# Changing a minibinder against a Desulfovibrionaceae AMP-binding protein

The target is an AMP-binding protein from Desulfovibrionaceae, possibly a single domain of it.

Target sequence: MKSTTHEKLRPSRYRDYMAAYAINVPANYNFAYDFLDARAAEEPDRLAMIHVDDGGTRREYSFGFFQKESMKLASALSAKGVKKGDRVMLILYRRMEYWVSMLALCRIGALPIPSPSLLTPHDIEFRVNFAKVSCVICEDSLTARVEAAKPKCPSLQLLIDIPS

Starting minibinder: SDDPDDYQPFQLADNLVLFFRPETGSGFLVYLDKDDKVKVQRFANLQAALQFVFENPDEFRFDFS

Modelled complex:
């Protein structure tokens, strides 16, 4: 790992980039239905994302893969009570499941709240209460921290862990 | 105002950091291209960010450990 990667991407060094053009999508646009499903139907094997593990093994994930996985997760989340408009916090550190979760929430019409992984229970309490988060999706290694915060988080009704 | 310090960072990959503001749904992606140059893409909402990531698969190296 190059030492300059971490230093170049530090938060304090990114302030000067705030002037960049901001991309947008139409107000009634749904990326999962309007783009992902269309691309998967036409070219299911088309490259969507590249993953490189610690050993340098490269894996390619297709639009078909993301379509299937996001549909499965959306069904599971809906079965657990996640609904359109719910605010769902994602505490997933450098995981493929982060992107599958973003897509699944897009299908439901729920609002993803990205989060760093290095949070104390107090940090979790603050973020959950500020955004009125009803559901947290996190790695199983972080469930104890979320549970510690939960008594002080009246909006938080559901915790979903992702196995390592 | 739209202060970059109001955006919470988290690292998605070795070469990719997301900055997101829940109040507006906006943010920016900061990443390193193949020449190790810092690139920034602002977005008005997370769906635009999703489209940018999935339309540019060769720009992002998701390196999980």

Every structure and binding effect described here is a computational prediction, and none is a measurement.

## The binder's helix and C-terminal loop

Is the binder's E23R/F54A mutant predicted to bind more poorly than the template (the best design so far, initially the starting one)? Yes, far more poorly, with no reliable placement on the target. In the template, E23 touches target F130, while F54 fills a hydrophobic pocket of target F31, A48, M49, F63, F66, W99 and L103. Alanine would leave that pocket largely empty, though the charge reversal may also contribute.

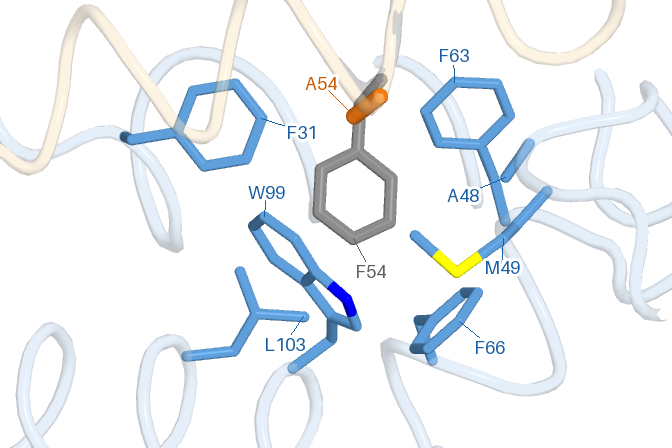
F54A, with the mutant laid onto the earlier pose, shows the old side chain in gray, the new in orange and target residues including F31, F63 and W99 in blue. Throughout, dashed lines are the polar contacts of just the one model drawn; the text counts only contacts that most of the models share.

Assume Q41V and F62L are introduced. Is binding predicted to drop? Yes. V41 adds target Y21 to its contact with I23, and L62 keeps phenylalanine's partners, target M49, H51 and W99. Elsewhere, binder D5 loses its salt bridge to target R15. Leucine may cover its patch less fully, but neither change is tested alone.

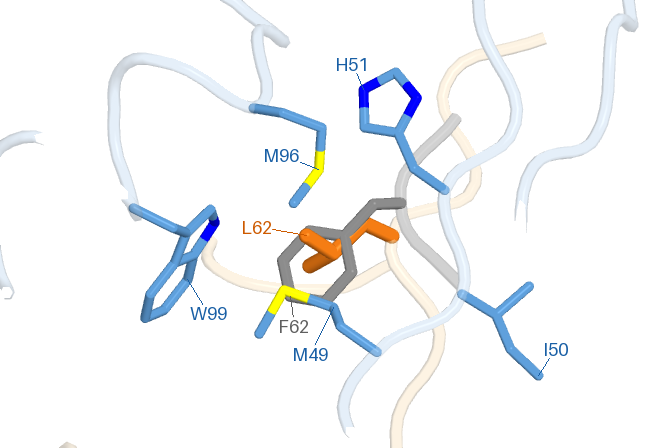
F62L is shown with target M49, H51 and W99.

Which direction does predicted binding move with V40F, F43H and F62W? Steeply downward, and no dependable complex emerges. In the template, V40 rests against target Y17, F43 against target I23, and F62 against target M49, H51 and W99. The bulkier residues could crowd their sites, or histidine could be too polar for its neighbor.

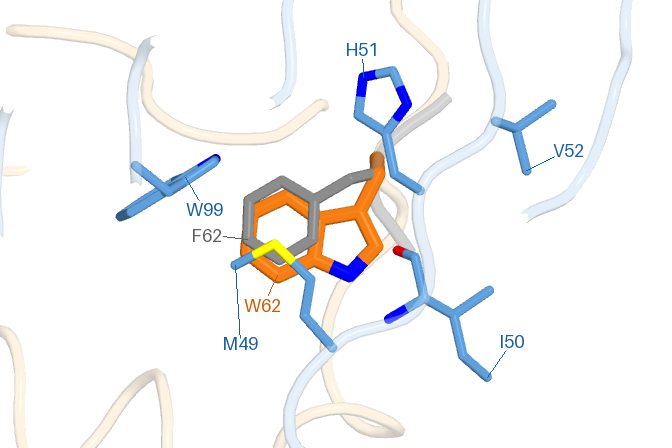
F62W is shown with target M49, H51 and W99.

Would D5E, L50M and F54Y be expected to help or hurt the interaction? Hurt, badly, leaving the binder's position unresolved. The changes alter the salt bridge to target R15 and two helix residues lying against target F31 and W99. Tyrosine's hydroxyl may suit the nonpolar pocket poorly, but this mutant cannot single it out.

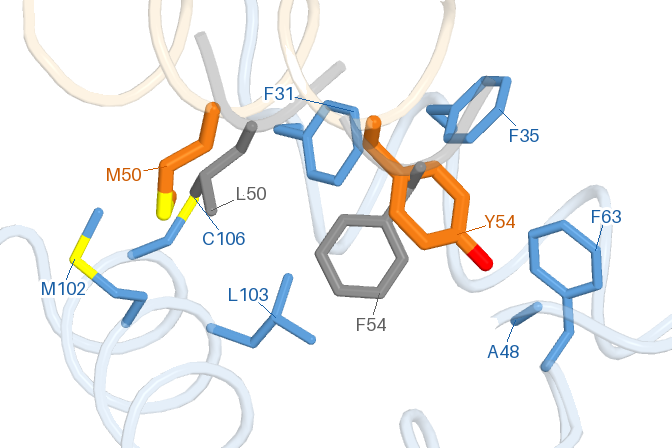
F54Y and L50M are shown with target F31, F63, M102 and L103.

## The first strand, the helix and the flanking loops

Is the Q11R/A13V/Q41N mutant a poorer binder in the model? Yes, much poorer. Q11 and A13 only graze the target, whereas R11 makes a backbone hydrogen bond to target R94 and V13 reaches target W99. N41 stays on target I23. However, binder F10 loses target P116 and binder L18 loses target P114. A positive charge near R94 may be unwelcome, and extra contacts evidently need not improve a design.

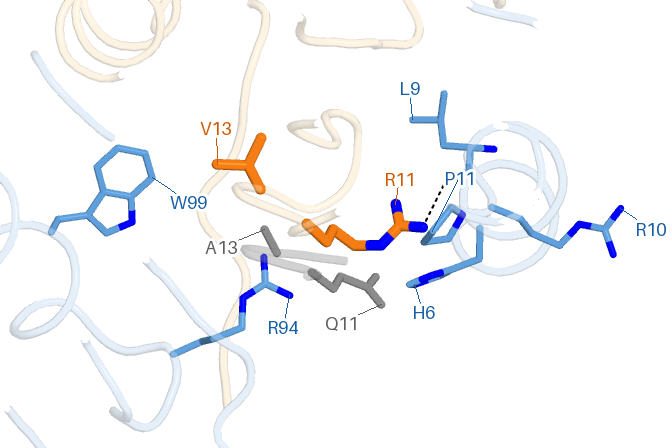
Q11R and A13V are shown with target H6, R94 and W99.

Assume V53I is introduced. Is binding predicted to drop? No, it is predicted to rise, and this mutant becomes the template. Both side chains lie against target W99, and isoleucine's extra carbon plausibly covers the indole ring more snugly.

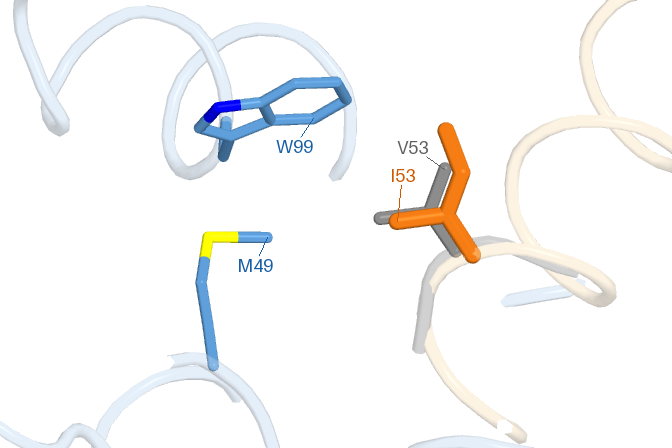
V53I is shown with target M49 and W99.

Where does computed binding go with D14P? It stays about flat, and the template is retained. Aspartate forms a salt bridge with target R94, while proline makes no lasting contact. That bridge seems dispensable, or proline's stiffening of the loop makes up for it.

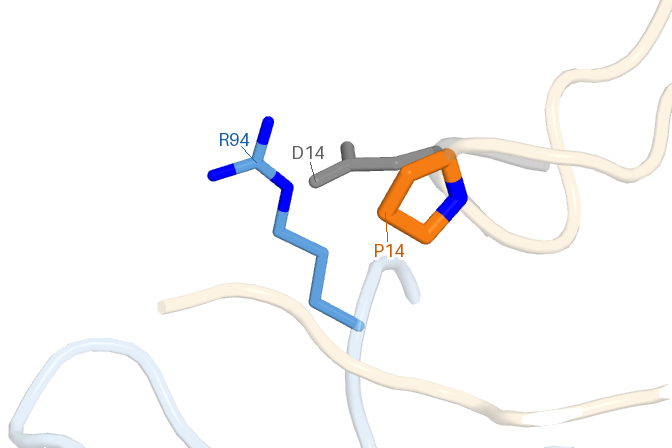
D14P is shown with target R94.

Would P4G, L12I and I53M help or hurt predicted binding? Hurt, considerably. G4 trades proline's packing against target P11, R15 and M18 for a backbone hydrogen bond to target Y14. I12 keeps target W99 but loses Y98, and M53 remains on W99. Less nonpolar coverage and more flexibility could both be costly.

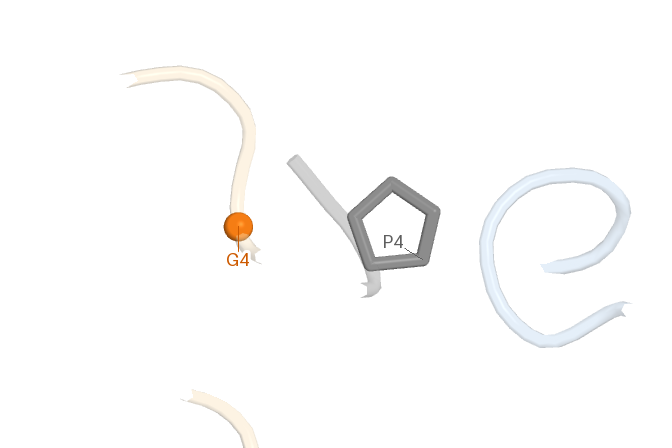
P4G is shown with the old binder laid onto the new pose and no target residue near enough to draw.

Is the Q51E mutant predicted to be a poorer binder? No, about equivalent, so the template stands. Glutamate gives up glutamine's hydrogen bond to target Y29 but lies against target F31 and F35, suggesting that the bond is not essential.

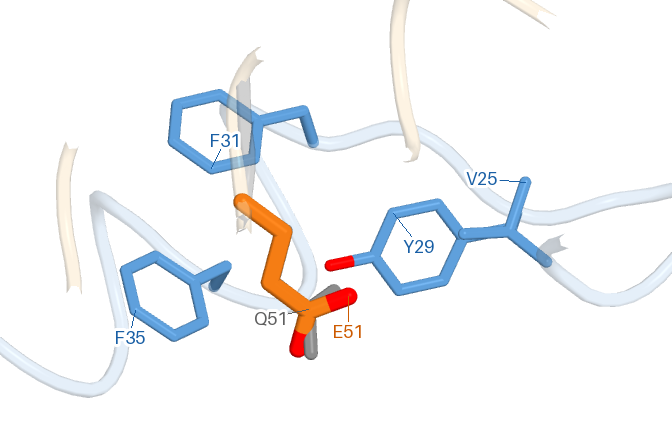
Q51E is shown with target Y29, F31 and F35.

Assume P4L and D63S are introduced. Does modelled binding drop? No, it rises, and both changes enter the template. Of proline's partners, L4 keeps only target P11. D63 leans on target V52, whereas S63 hydrogen-bonds to target R94, and binder F64 now reaches target D54. Removing a negative charge near D54 may relieve repulsion, although the two changes share the credit.

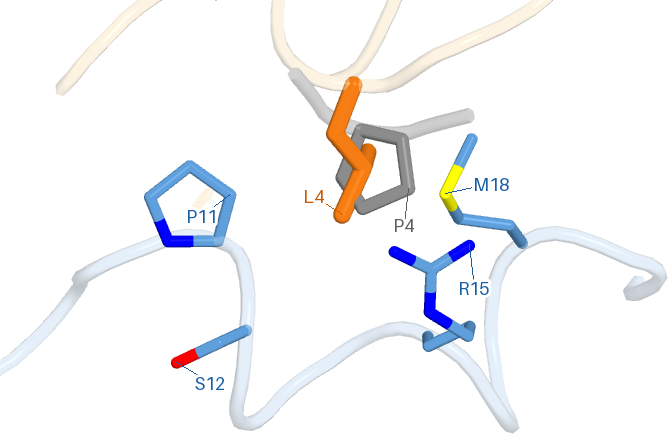
P4L is shown with target P11, R15 and M18.

## The helix's first turns and the sheet

Which way does predicted binding move with L46W, Q47N and Q51R? Upward, and all three are carried forward. W46 keeps leucine's contacts with target M102 and P112, adds P114 and hydrogen-bonds to the P112 backbone. Tryptophan suits such a site by combining a broad nonpolar face with an NH donor. N47 preserves the bonds to the backbone of target Y29 and F31 and now also nestles against Y29 and N30. R51 stays on target F31 but loses F35 and the Y29 bond. Their separate contributions are unknown.

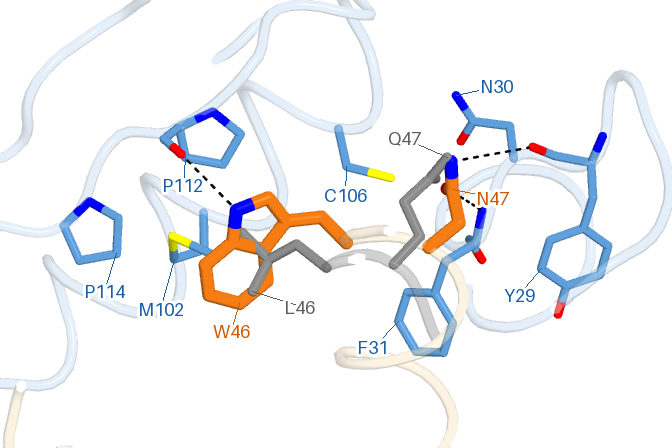
Q47N and L46W are shown with target Y29, N30, F31, M102, P112 and P114.

Are F20Y and R51K expected to help or hurt? Hurt. Y20 still meets target I113 and P114, and K51 still meets target F31, though binder F43 leaves target I23. A hydroxyl may be awkward on the nonpolar patch, but the contacts offer no clear explanation.

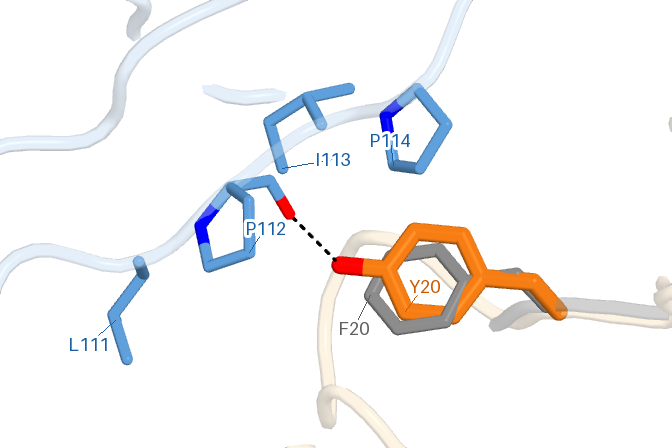
F20Y is shown with target I113 and P114.

Is the V17Y/R42L/I53W mutant a poorer binder by prediction? Yes, by a wide margin. Y17 loses valine's hold on target H6 and L9. L42 keeps its backbone pairing with target I23 but loses arginine's packing against target M18 and the hydrogen bond to that residue's backbone. W53 still touches target W99. The larger rings may not fit, and leucine's side chain cannot donate a hydrogen bond.

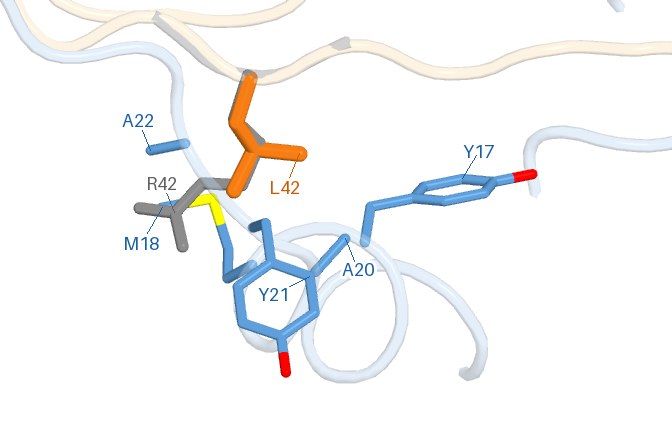
R42L is shown with target M18, A20 and A22.

## The aromatic anchors and their neighbors

Assume F62M is introduced. Is binding predicted to drop? Yes. Methionine retains target M49 and W99 and the backbone pairing with V52, but no longer touches H51. Together with the earlier leucine and tryptophan mutants, this suggests that phenylalanine's size and flat shape suit the site.

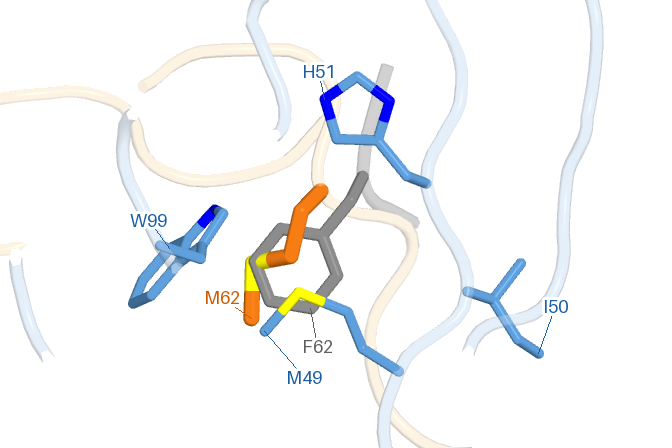
F62M is shown with target M49, H51 and W99.

Which direction does computed binding take with D5S, N47Q and R51K? Sharply downward. Neither residue at position 5 holds the target, and K51 keeps target F31. Q47 retains the bond to the F31 backbone but loses asparagine's other contacts with target Y29, N30 and F31. The shorter amide may fit better, yet glutamine served in earlier templates, and R51K appears in both recent mutants that contain lysine here, each predicted to be poorer, so the cause remains open.

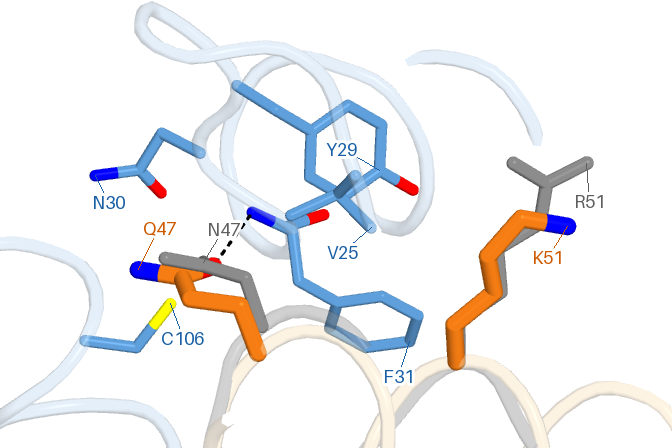
N47Q and R51K are shown with target Y29, N30 and F31.

Would F19M and F54Y help or hurt the modelled interaction? Hurt, severely. M19 lets go of target P11. Y54 keeps target F31 and F63 and gains F35, but loses A48, M49, F66, W99 and L103, as though the ring no longer sits fully in its pocket.

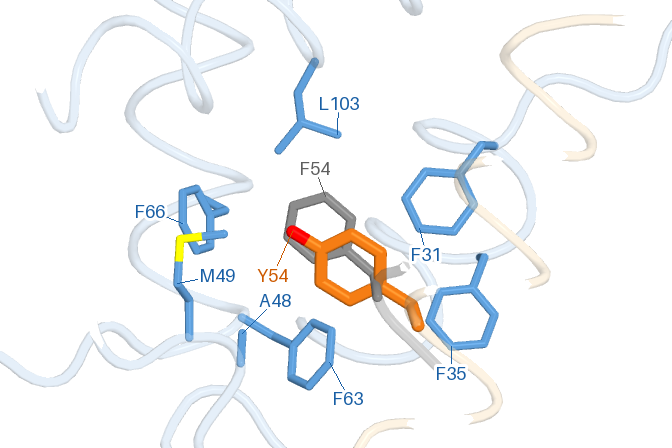
F54Y is shown with target F31, F35, F63 and F66.

Is the F54L mutant predicted to be a poorer binder? Yes, far poorer. Leucine touches target F31, A48 and F63 but misses M49, F66, W99 and L103. Hydrophobicity alone appears insufficient without phenylalanine's reach and shape.

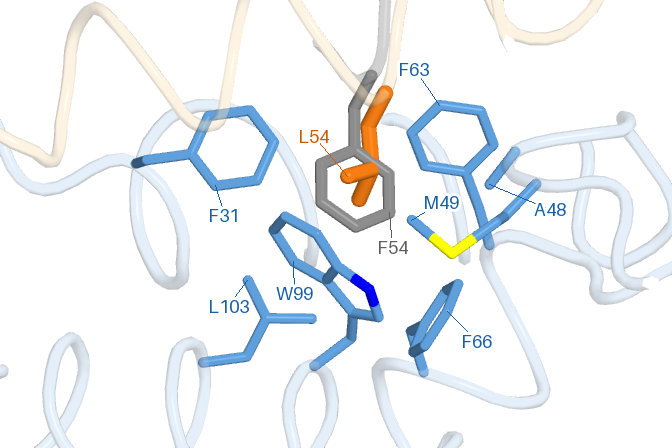
F54L is shown with target F31, F63, F66 and W99.

Assume F54Y is introduced by itself. Is binding predicted to drop? Yes, greatly. Like leucine, tyrosine keeps only target F31, A48 and F63. The pocket probably has neither room nor a partner for the hydroxyl, so this change could by itself account for the earlier Y54 mutants' losses.

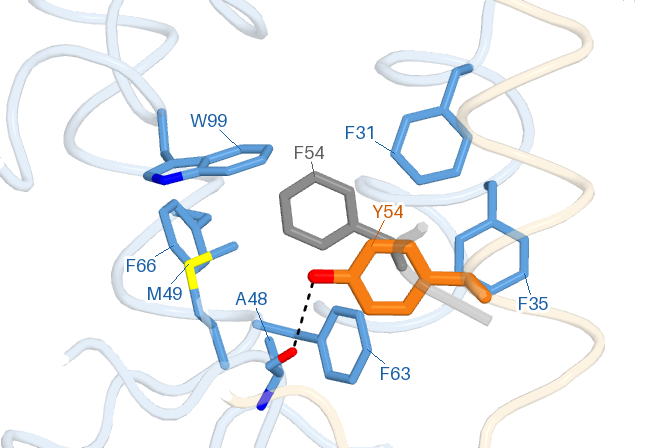
F54Y is shown with target F31, A48, F63 and W99.

## The whole interface

The best design carries P4L, L46W, Q47N, Q51R, V53I and D63S. It is predicted to bind far better than the starting design, with a confidently modelled interface.

Final sequence: SDDLDDYQPFQLADNLVLFFRPETGSGFLVYLDKDDKVKVQRFANWNAALRFIFENPDEFRFSFS

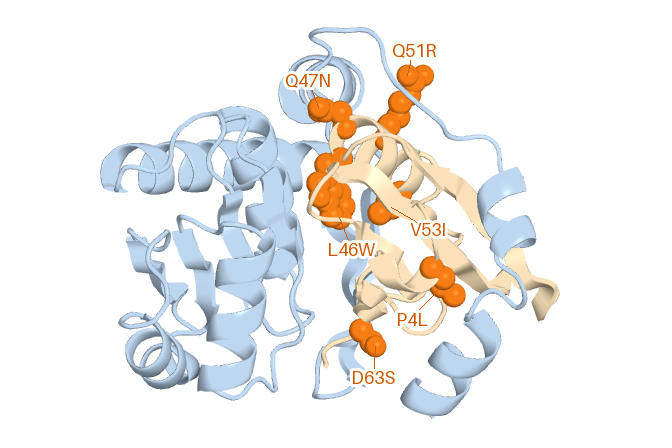
The final complex shows the target in pale blue, the binder in pale orange and the changed side chains as orange spheres.

The predictions favor phenylalanine at binder position 54, in the target's hydrophobic pocket, and at 62, beside target M49, H51 and W99. Isoleucine at 53 is preferred to valine against target W99. With less certainty, since these changes come in groups, they favor tryptophan at 46 near target P112, asparagine at 47 against the target's Y29–F31 backbone, arginine at 51, and a small neutral hydrogen-bonding residue at 63 near target R94. Binder F10, L12 and F20 supply further nonpolar packing, and R42 and A44 pair with the backbone of target I23.

The salt bridge at binder position 14 and the hydrogen bond at 51 appear optional. The predictions argue most clearly against shrinking F54, adding a hydroxyl to it, or exchanging the ring of F62 for a flexible chain.